Mutating a nanobody against a gamma-butyrobetaine hydroxylase-like domain

The target was a gamma-butyrobetaine hydroxylase-like N-terminal domain-containing protein from Chloroflexota.

Target sequence: MTELIKPKDIQTNNSVVVINWEDGHKSIYGARDLRLRCPCAQCIDEWTGEARLDQNTVPTQVEAVEHMLVGNYAVQFLWSDVHYTGIYTFQVLRALCMCELCSSACQ

Starting nanobody, numbered sequentially along the chain: QVQLVESGGGLVQAGGSLRLSCAASGRLDDFILIGWFRQAPGKERDIVAAISIRKDKEYYADSVKGRFTISRDNAKNTVYLQMNSLKPEDTAVYYCNAMYGSYEYGGYYHSWGQGTQVTVSS

Structure prediction before any mutation:
């Protein structure tokens, strides 16, 4: 039981990112929330694991301008603040899912 | 390599206006995003404003929204930053940045200008 749940569809519109998953889940993320959680070395100190990103430098209206699948396991976003170096695995995106089913189970 | 040349910086009193220009060596329509960043002494370089070419949409940092306007002139391959109601905290070196390329062709690329100094006196 090691198969990764994959996106069926990813939509980047206005201030949200929407992922419809192959298992029928639908994730809706705030674009700024995802941007603030960027996992790249510029945003996370690779020596200490602490956040390098100052939240105040990320505009409230930030959006995902483009996206691209990386292999069969991740997606990369181009953000409107011209940031693009983060690779978000599907595992991480599912763990951040706040759909009613996921949110209810975690509470 | 796309080259970017900023101009229009200078010294201005608080409440004044400046217009920055960024002339590109390539066609603006070949870019994905074009933006302005600024770096104050002792601070990191921060986004000020950007234009998405494909979405034809402008984005602004919270601190400049309503005061600054980014625009473009495709015929001149130039992007502008109109800065109104300037404050001393707007003092910084302003840099133009263009992003181009695509995942289809090997990834995204940046070009930066050399920067232009803006100084706002109180």

All structures and outcomes here were computed, so each verdict reflects a predicted interface and not a measured affinity.

Round 1 tried L33E in CDR1, and predicted affinity decreased against the starting design, which served as the reference. The binder's Leu33 had rested on the target's Val65, Leu78 and Val82, while the glutamate variant could not be placed reliably. Burying a charge against those hydrophobic side chains was probably costly.

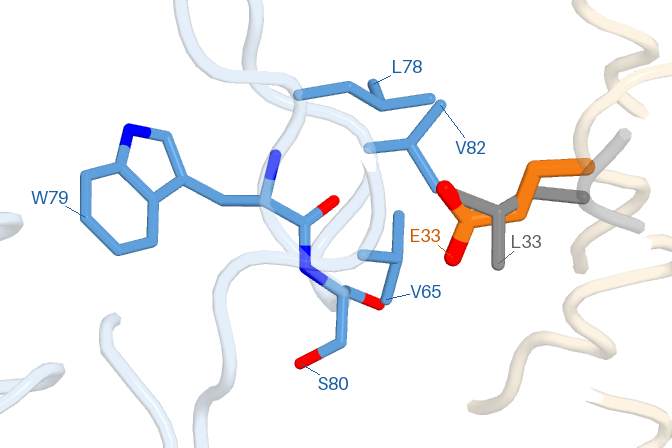
L33E near target Val65, Leu78 and Val82, with the old side chain gray, the new one orange and target residues blue. These views use one predicted model apiece and draw its polar contacts as dashes; the text follows the consensus of the predictions, so the two can differ.

Round 2 combined Y108K and H110V in CDR3. Predicted affinity decreased sharply. The binder's Tyr108 had hydrogen bonded to target Glu66 and lain against Leu78 and Tyr84, and its His110 had also touched that tyrosine. No dependable pose emerged. Losing ring packing was a plausible cause, but the two mutations could not be judged separately.

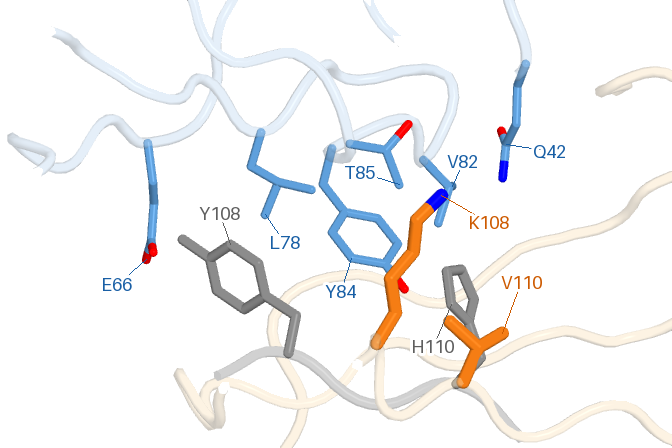
Y108K and H110V overlaid on the earlier pose, near target Glu66, Leu78 and Tyr84.

Round 3, Y59R in CDR2, brought a large decrease in predicted affinity. The binder's Tyr59 had hydrogen bonded to target Glu63 and packed against it and Ser80. Arginine could in principle pair with the glutamate, yet the model found no convincing pose, suggesting that a flat ring mattered more than a complementary charge.

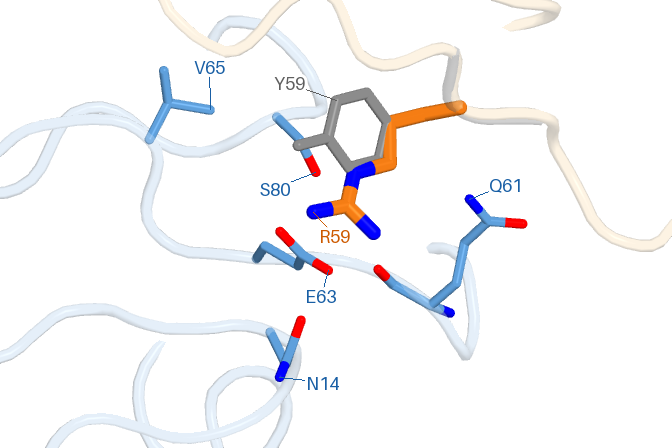
Y59R overlaid on the earlier pose, near target Glu63, Val65 and Ser80.

Round 4 paired Y59K with Y103N, and predicted affinity decreased steeply. This removed both the CDR2 ring beside target Glu63 and Ser80 and the CDR3 ring on target Met68. The binding pose became uncertain, and this round alone could not apportion the loss.

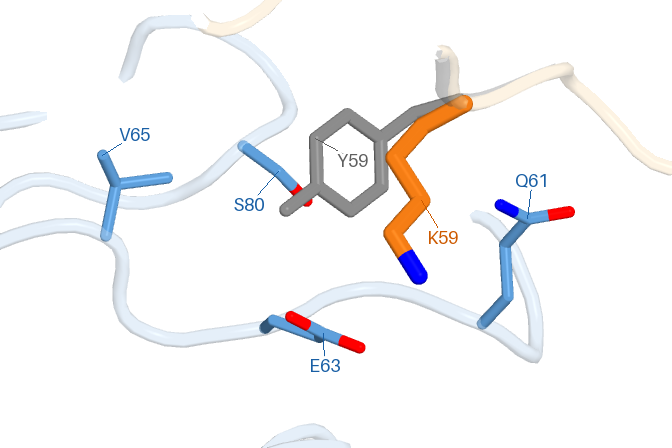
Y59K overlaid on the earlier pose, near target Glu63, Val65 and Ser80.

Round 5 tested Y59K alone. Predicted affinity again showed a large decrease, with no reliable pose. The lysine was therefore enough to cause a loss like that of round 4, leaving the effect of Y103N unknown. Like arginine, it seemed too flexible and charged to replace the ring against target Glu63 and Ser80.

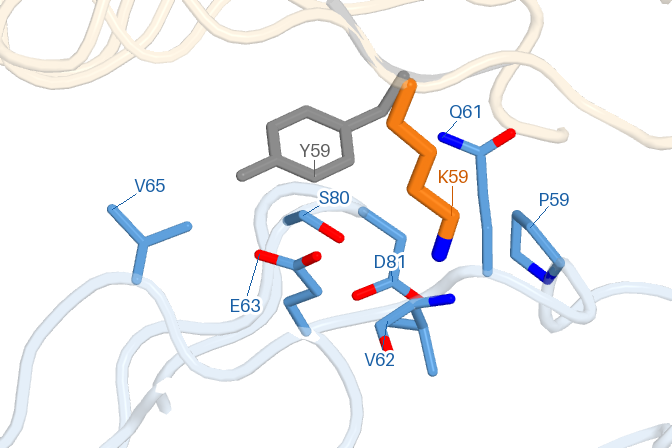
Y59K overlaid on the earlier pose, with target Gln61, Glu63, Val65 and Ser80 among its neighbors.

With H110K in round 6, predicted affinity was essentially unchanged. The binder's His110 had leaned on target Tyr84. Lysine kept that contact, added packing against target Val82 and hydrogen bonded to its backbone. The extra contacts brought no clear benefit, perhaps because ordering a flexible side chain has a cost, and the reference kept its histidine.

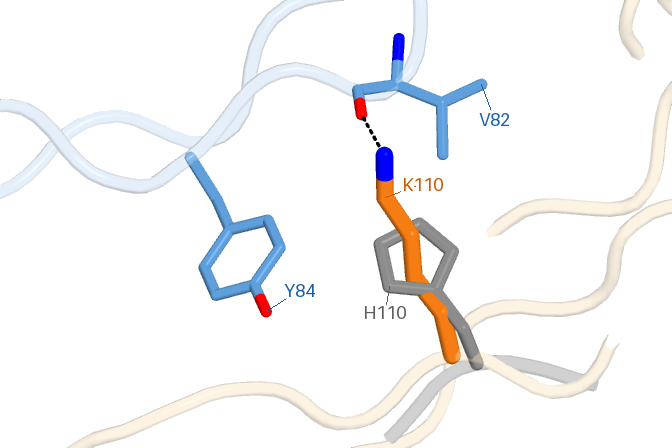
H110K beside target Val82 and Tyr84.

Round 7 introduced L33F and Y108L, for a large decrease in predicted affinity. Both original residues had touched target Leu78, and the variant had no trustworthy pose. Phenylalanine may have crowded target Val65 and Val82, or leucine may have covered too little between target Glu66 and Tyr84. Keeping both positions hydrophobic was evidently not sufficient.

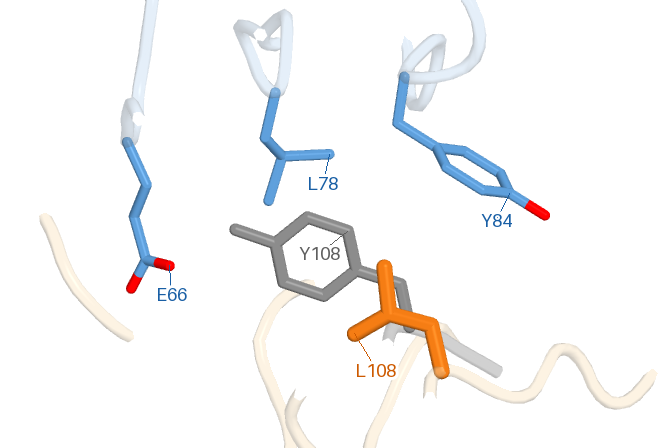
Y108L overlaid on the earlier pose, near target Glu66, Leu78 and Tyr84.

Round 8, M99F in CDR3, left predicted affinity about level. Phenylalanine sat on target Leu78, Val82 and Tyr84, just as methionine had. Elsewhere, the binder's Tyr59 reached target Val65 and its Lys65 hydrogen bonded to target Gln61. The site apparently tolerated a ring without rewarding it, and the mutation was not kept.

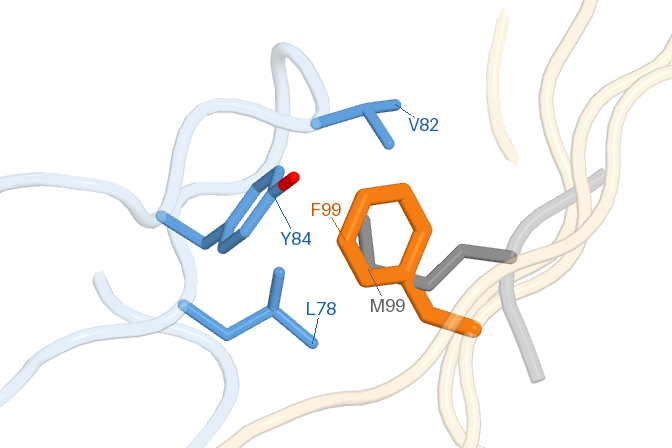
M99F against target Leu78, Val82 and Tyr84.

In round 9, R54Y in CDR2 decreased predicted affinity greatly. The binder's Arg54 had formed a salt bridge with target Glu66, which neutral tyrosine cannot reproduce. The variant's placement was uncertain, but losing positive charge beside this acidic residue was a likely explanation.

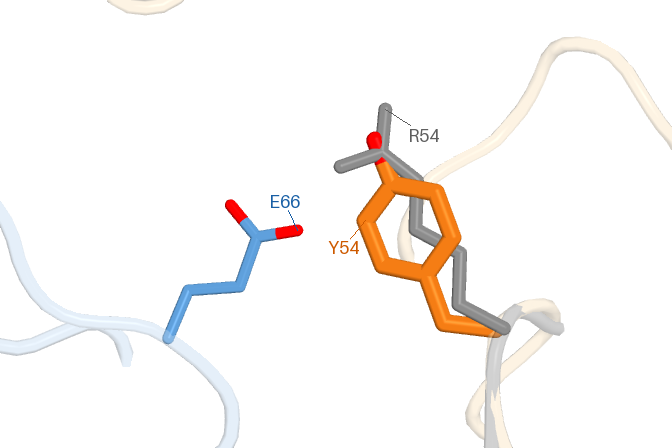
R54Y overlaid on the earlier pose, near target Glu66.

Round 10 tried Y59N. Predicted affinity decreased, though less than with arginine or lysine, and again no pose was dependable. Asparagine can form hydrogen bonds, but it probably offered too little surface to replace tyrosine against target Glu63 and Ser80.

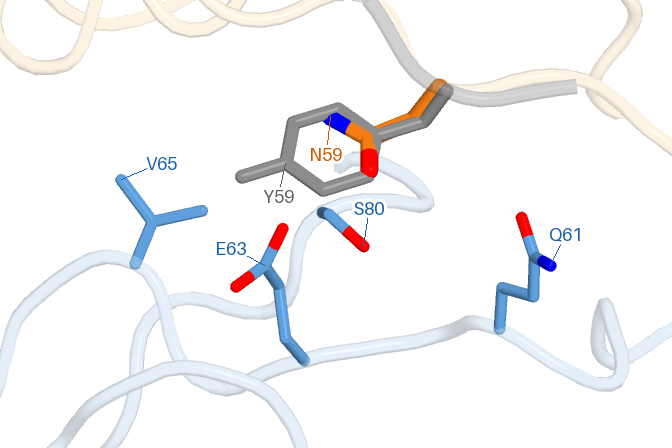
Y59N near target Gln61, Glu63, Val65 and Ser80.

Round 11 made the mutation Y108F, and predicted affinity increased. Removing the hydroxyl gave up the hydrogen bond to target Glu66. The ring kept its packing on target Leu78 and Tyr84, however, and now also lay against the strand residues Glu66, His67, Met68, Gln76 and Phe77. The binder's Leu33 gained contact with target Ser80, and its Lys55 hydrogen bonded to the backbone of target Ala64. The ring seemed to settle more fully onto the strands without its hydroxyl. This variant became the reference.

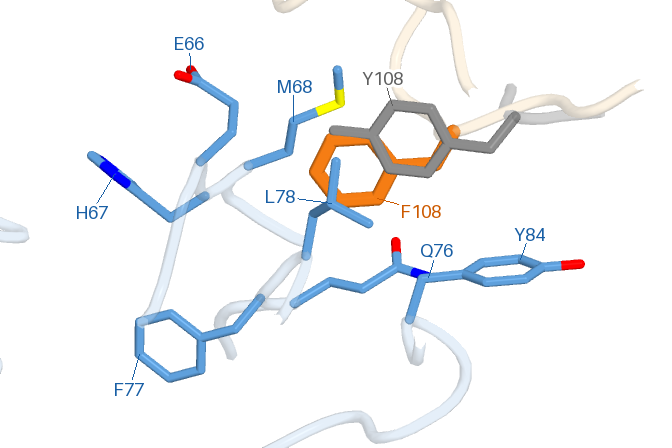
Y108F among target Glu66, His67, Met68, Gln76, Phe77, Leu78 and Tyr84.

Round 12 combined S102D and F108L, both in CDR3. Predicted affinity decreased. Of the broad target surface under the binder's Phe108, leucine retained only Tyr84. The binder's Ser102 had grazed target Met68, whereas aspartate made no lasting contact. Binder Tyr103 picked up target His67 and Leu78, while binder Leu33 lost target Ser80. The missing ring looked the likelier cause, although neither mutation was isolated.

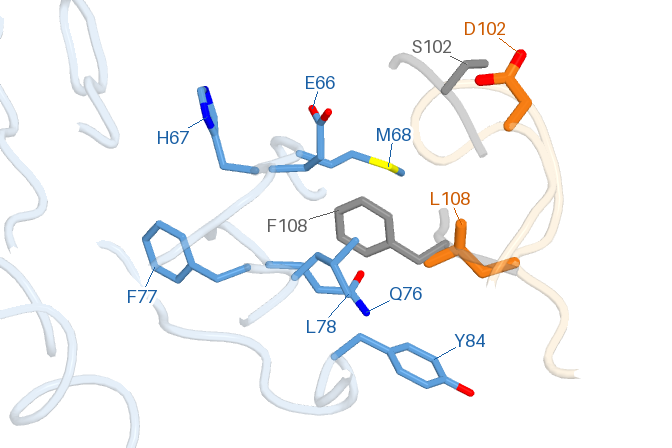
F108L and S102D, with target Glu66, Met68, Leu78 and Tyr84 among the residues drawn.

F108N, in round 13, produced a large decrease in predicted affinity. The binder's phenylalanine had spanned the target's surface from Met68 to Leu78 and Tyr84, and the asparagine variant could not be positioned with confidence. A small polar amide presumably could not cover this largely nonpolar patch.

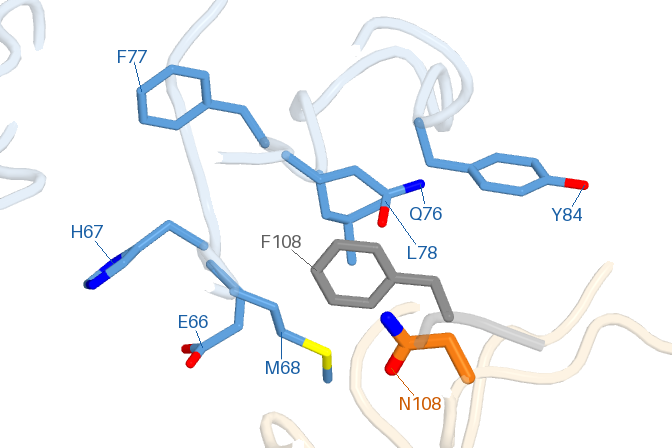
F108N overlaid on the earlier pose, near target Met68, Gln76, Leu78 and Tyr84.

Round 14 paired Y59F with S102D, and predicted affinity increased. The binder's Phe59 lost the hydrogen bond to target Glu63 but preserved the reference's packing on Glu63, Val65 and Ser80. Binder Asp102, like the serine, only brushed target Met68. The binder's Ile32 gained target Glu66, while its Leu33 and Lys55 lost target Val65. These shifts did not clearly explain the gain, and neither mutation could be credited alone, but the hydroxyl at position 59 appeared dispensable. Both mutations entered the reference.

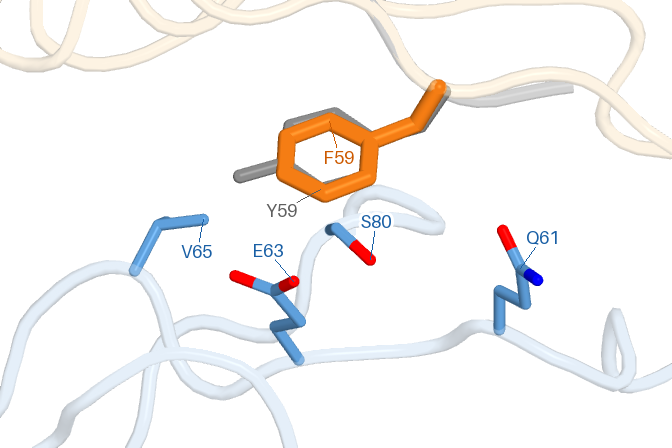
Y59F beside target Gln61, Glu63, Val65 and Ser80.

Round 15 tested D29S in CDR1, with no appreciable change in predicted affinity. Neither aspartate nor serine made a persistent contact with the target, which probably explained the indifference. The reference retained Asp29.

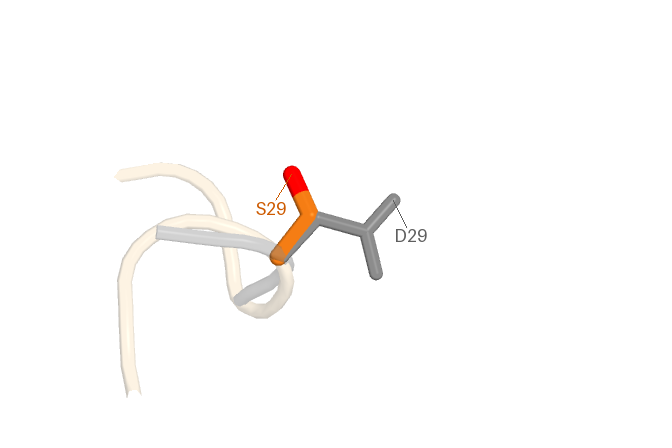
D29S, with no target residue near enough to be drawn.

In round 16, M99V increased predicted affinity. Valine stayed on target Leu78 and Tyr84 but no longer reached Val82, and the binder's Phe108 lost its contact with target Phe77. Contacts alone thus did not account for the gain. A compact, beta-branched side chain may have steadied the base of CDR3 better than methionine or phenylalanine. The mutation was carried into the reference.

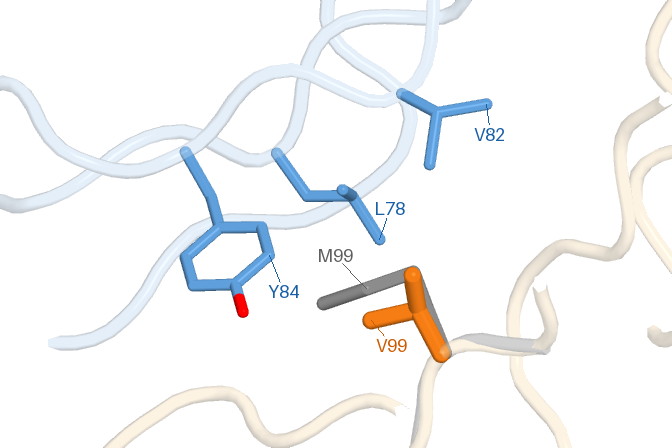
M99V near target Leu78, Val82 and Tyr84.

Round 17 brought L33P together with Y103I. Predicted affinity decreased sharply. In the reference, the binder's Leu33 touched target Leu78, Ser80 and Val82, while its Tyr103 hydrogen bonded to target Glu66 and packed on Glu66 and Met68. The variant yielded no credible pose. Proline could have distorted the backbone and shortened the reach of position 33, although a contribution from the isoleucine could not be excluded.

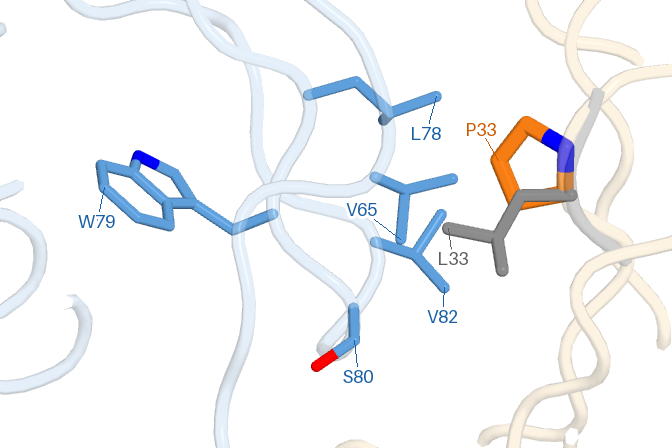
L33P overlaid on the earlier pose, near target Leu78, Ser80 and Val82.

Round 18 tried L33W alone, and the decrease in predicted affinity was large. Leucine's contacts with target Leu78, Ser80 and Val82 gave way to an uncertain pose. Tryptophan was probably too bulky, which fitted the other results in suggesting that this site needed leucine's size as well as its hydrophobicity.

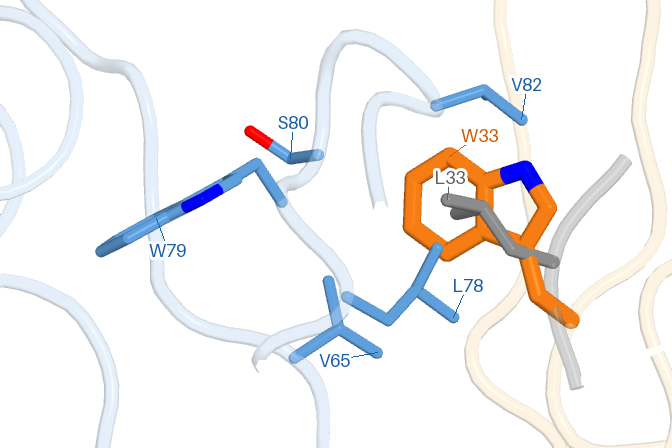
L33W near target Val65, Leu78, Ser80 and Val82.

Round 19 combined Y103L and G107A in CDR3, and predicted affinity held roughly steady. The binder's Leu103 kept the packing on target Glu66 and Met68 without tyrosine's hydrogen bond. Binder Gly107 had skimmed target Met68 and Gln76, while alanine skimmed only Met68. The binder's Lys65 also gained a hydrogen bond to target Gln61. Position 103 seemed not to require a ring, at least in this pairing, and neither mutation was kept.

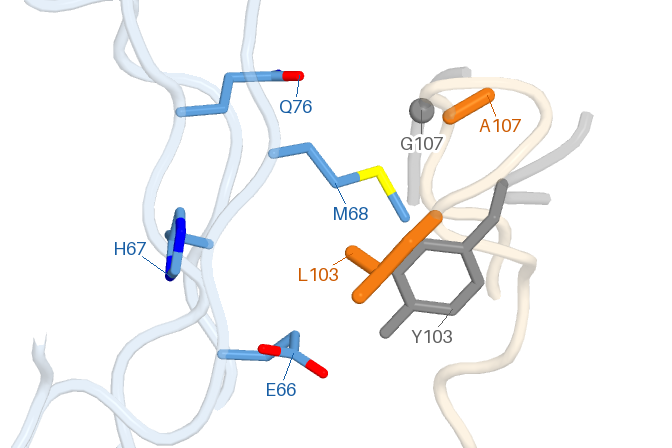
Y103L and G107A near target Glu66, His67, Met68 and Gln76.

The best design overall was the reference from round 16, carrying Y59F, M99V, S102D and Y108F. Its predicted affinity showed a large increase over the start, with moderate confidence in the modelled interface.

Final sequence: QVQLVESGGGLVQAGGSLRLSCAASGRLDDFILIGWFRQAPGKERDIVAAISIRKDKEFYADSVKGRFTISRDNAKNTVYLQMNSLKPEDTAVYYCNAVYGDYEYGGFYHSWGQGTQVTVSS

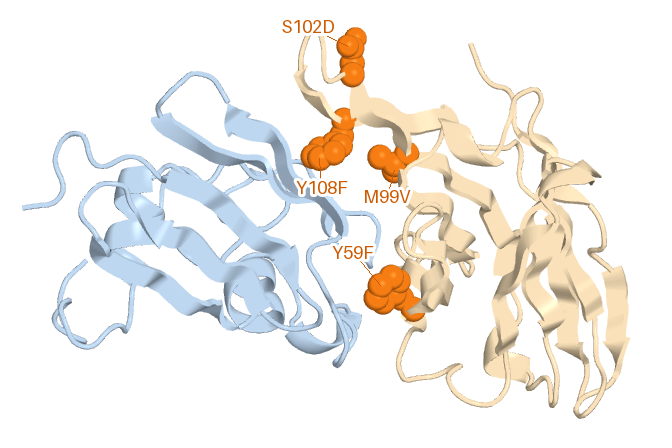
The whole final complex, with the target pale blue, the binder pale orange and side chains that differ from the start as orange spheres.

For this target, the predictions favored well-fitted hydrophobic coverage of Leu78, Val82 and Tyr84. On the binder, that meant leucine at 33, a compact valine at 99 and phenylalanine at 108, the last extending to target Met68 and Gln76. Binder position 59 favored an aromatic ring against target Glu63, Val65 and Ser80. Neither 59 nor 108 needed a tyrosine hydroxyl, while positions 29, 103 and 110 tolerated some variation.

Several binder residues supported this core in the final model but were never varied. Ile32 touched target Glu66 and Leu78, framework Phe37 and Ile47 covered target Val82, Lys57 formed a salt bridge with target Glu63, and Asp62 hydrogen bonded to target Thr60. The predictions also favored keeping the binder's Arg54, although its original salt bridge to target Glu66 was not among the final contacts. They argued against charge or much greater bulk at 33, against charged or small polar side chains at 59, and against giving up the ring at 108.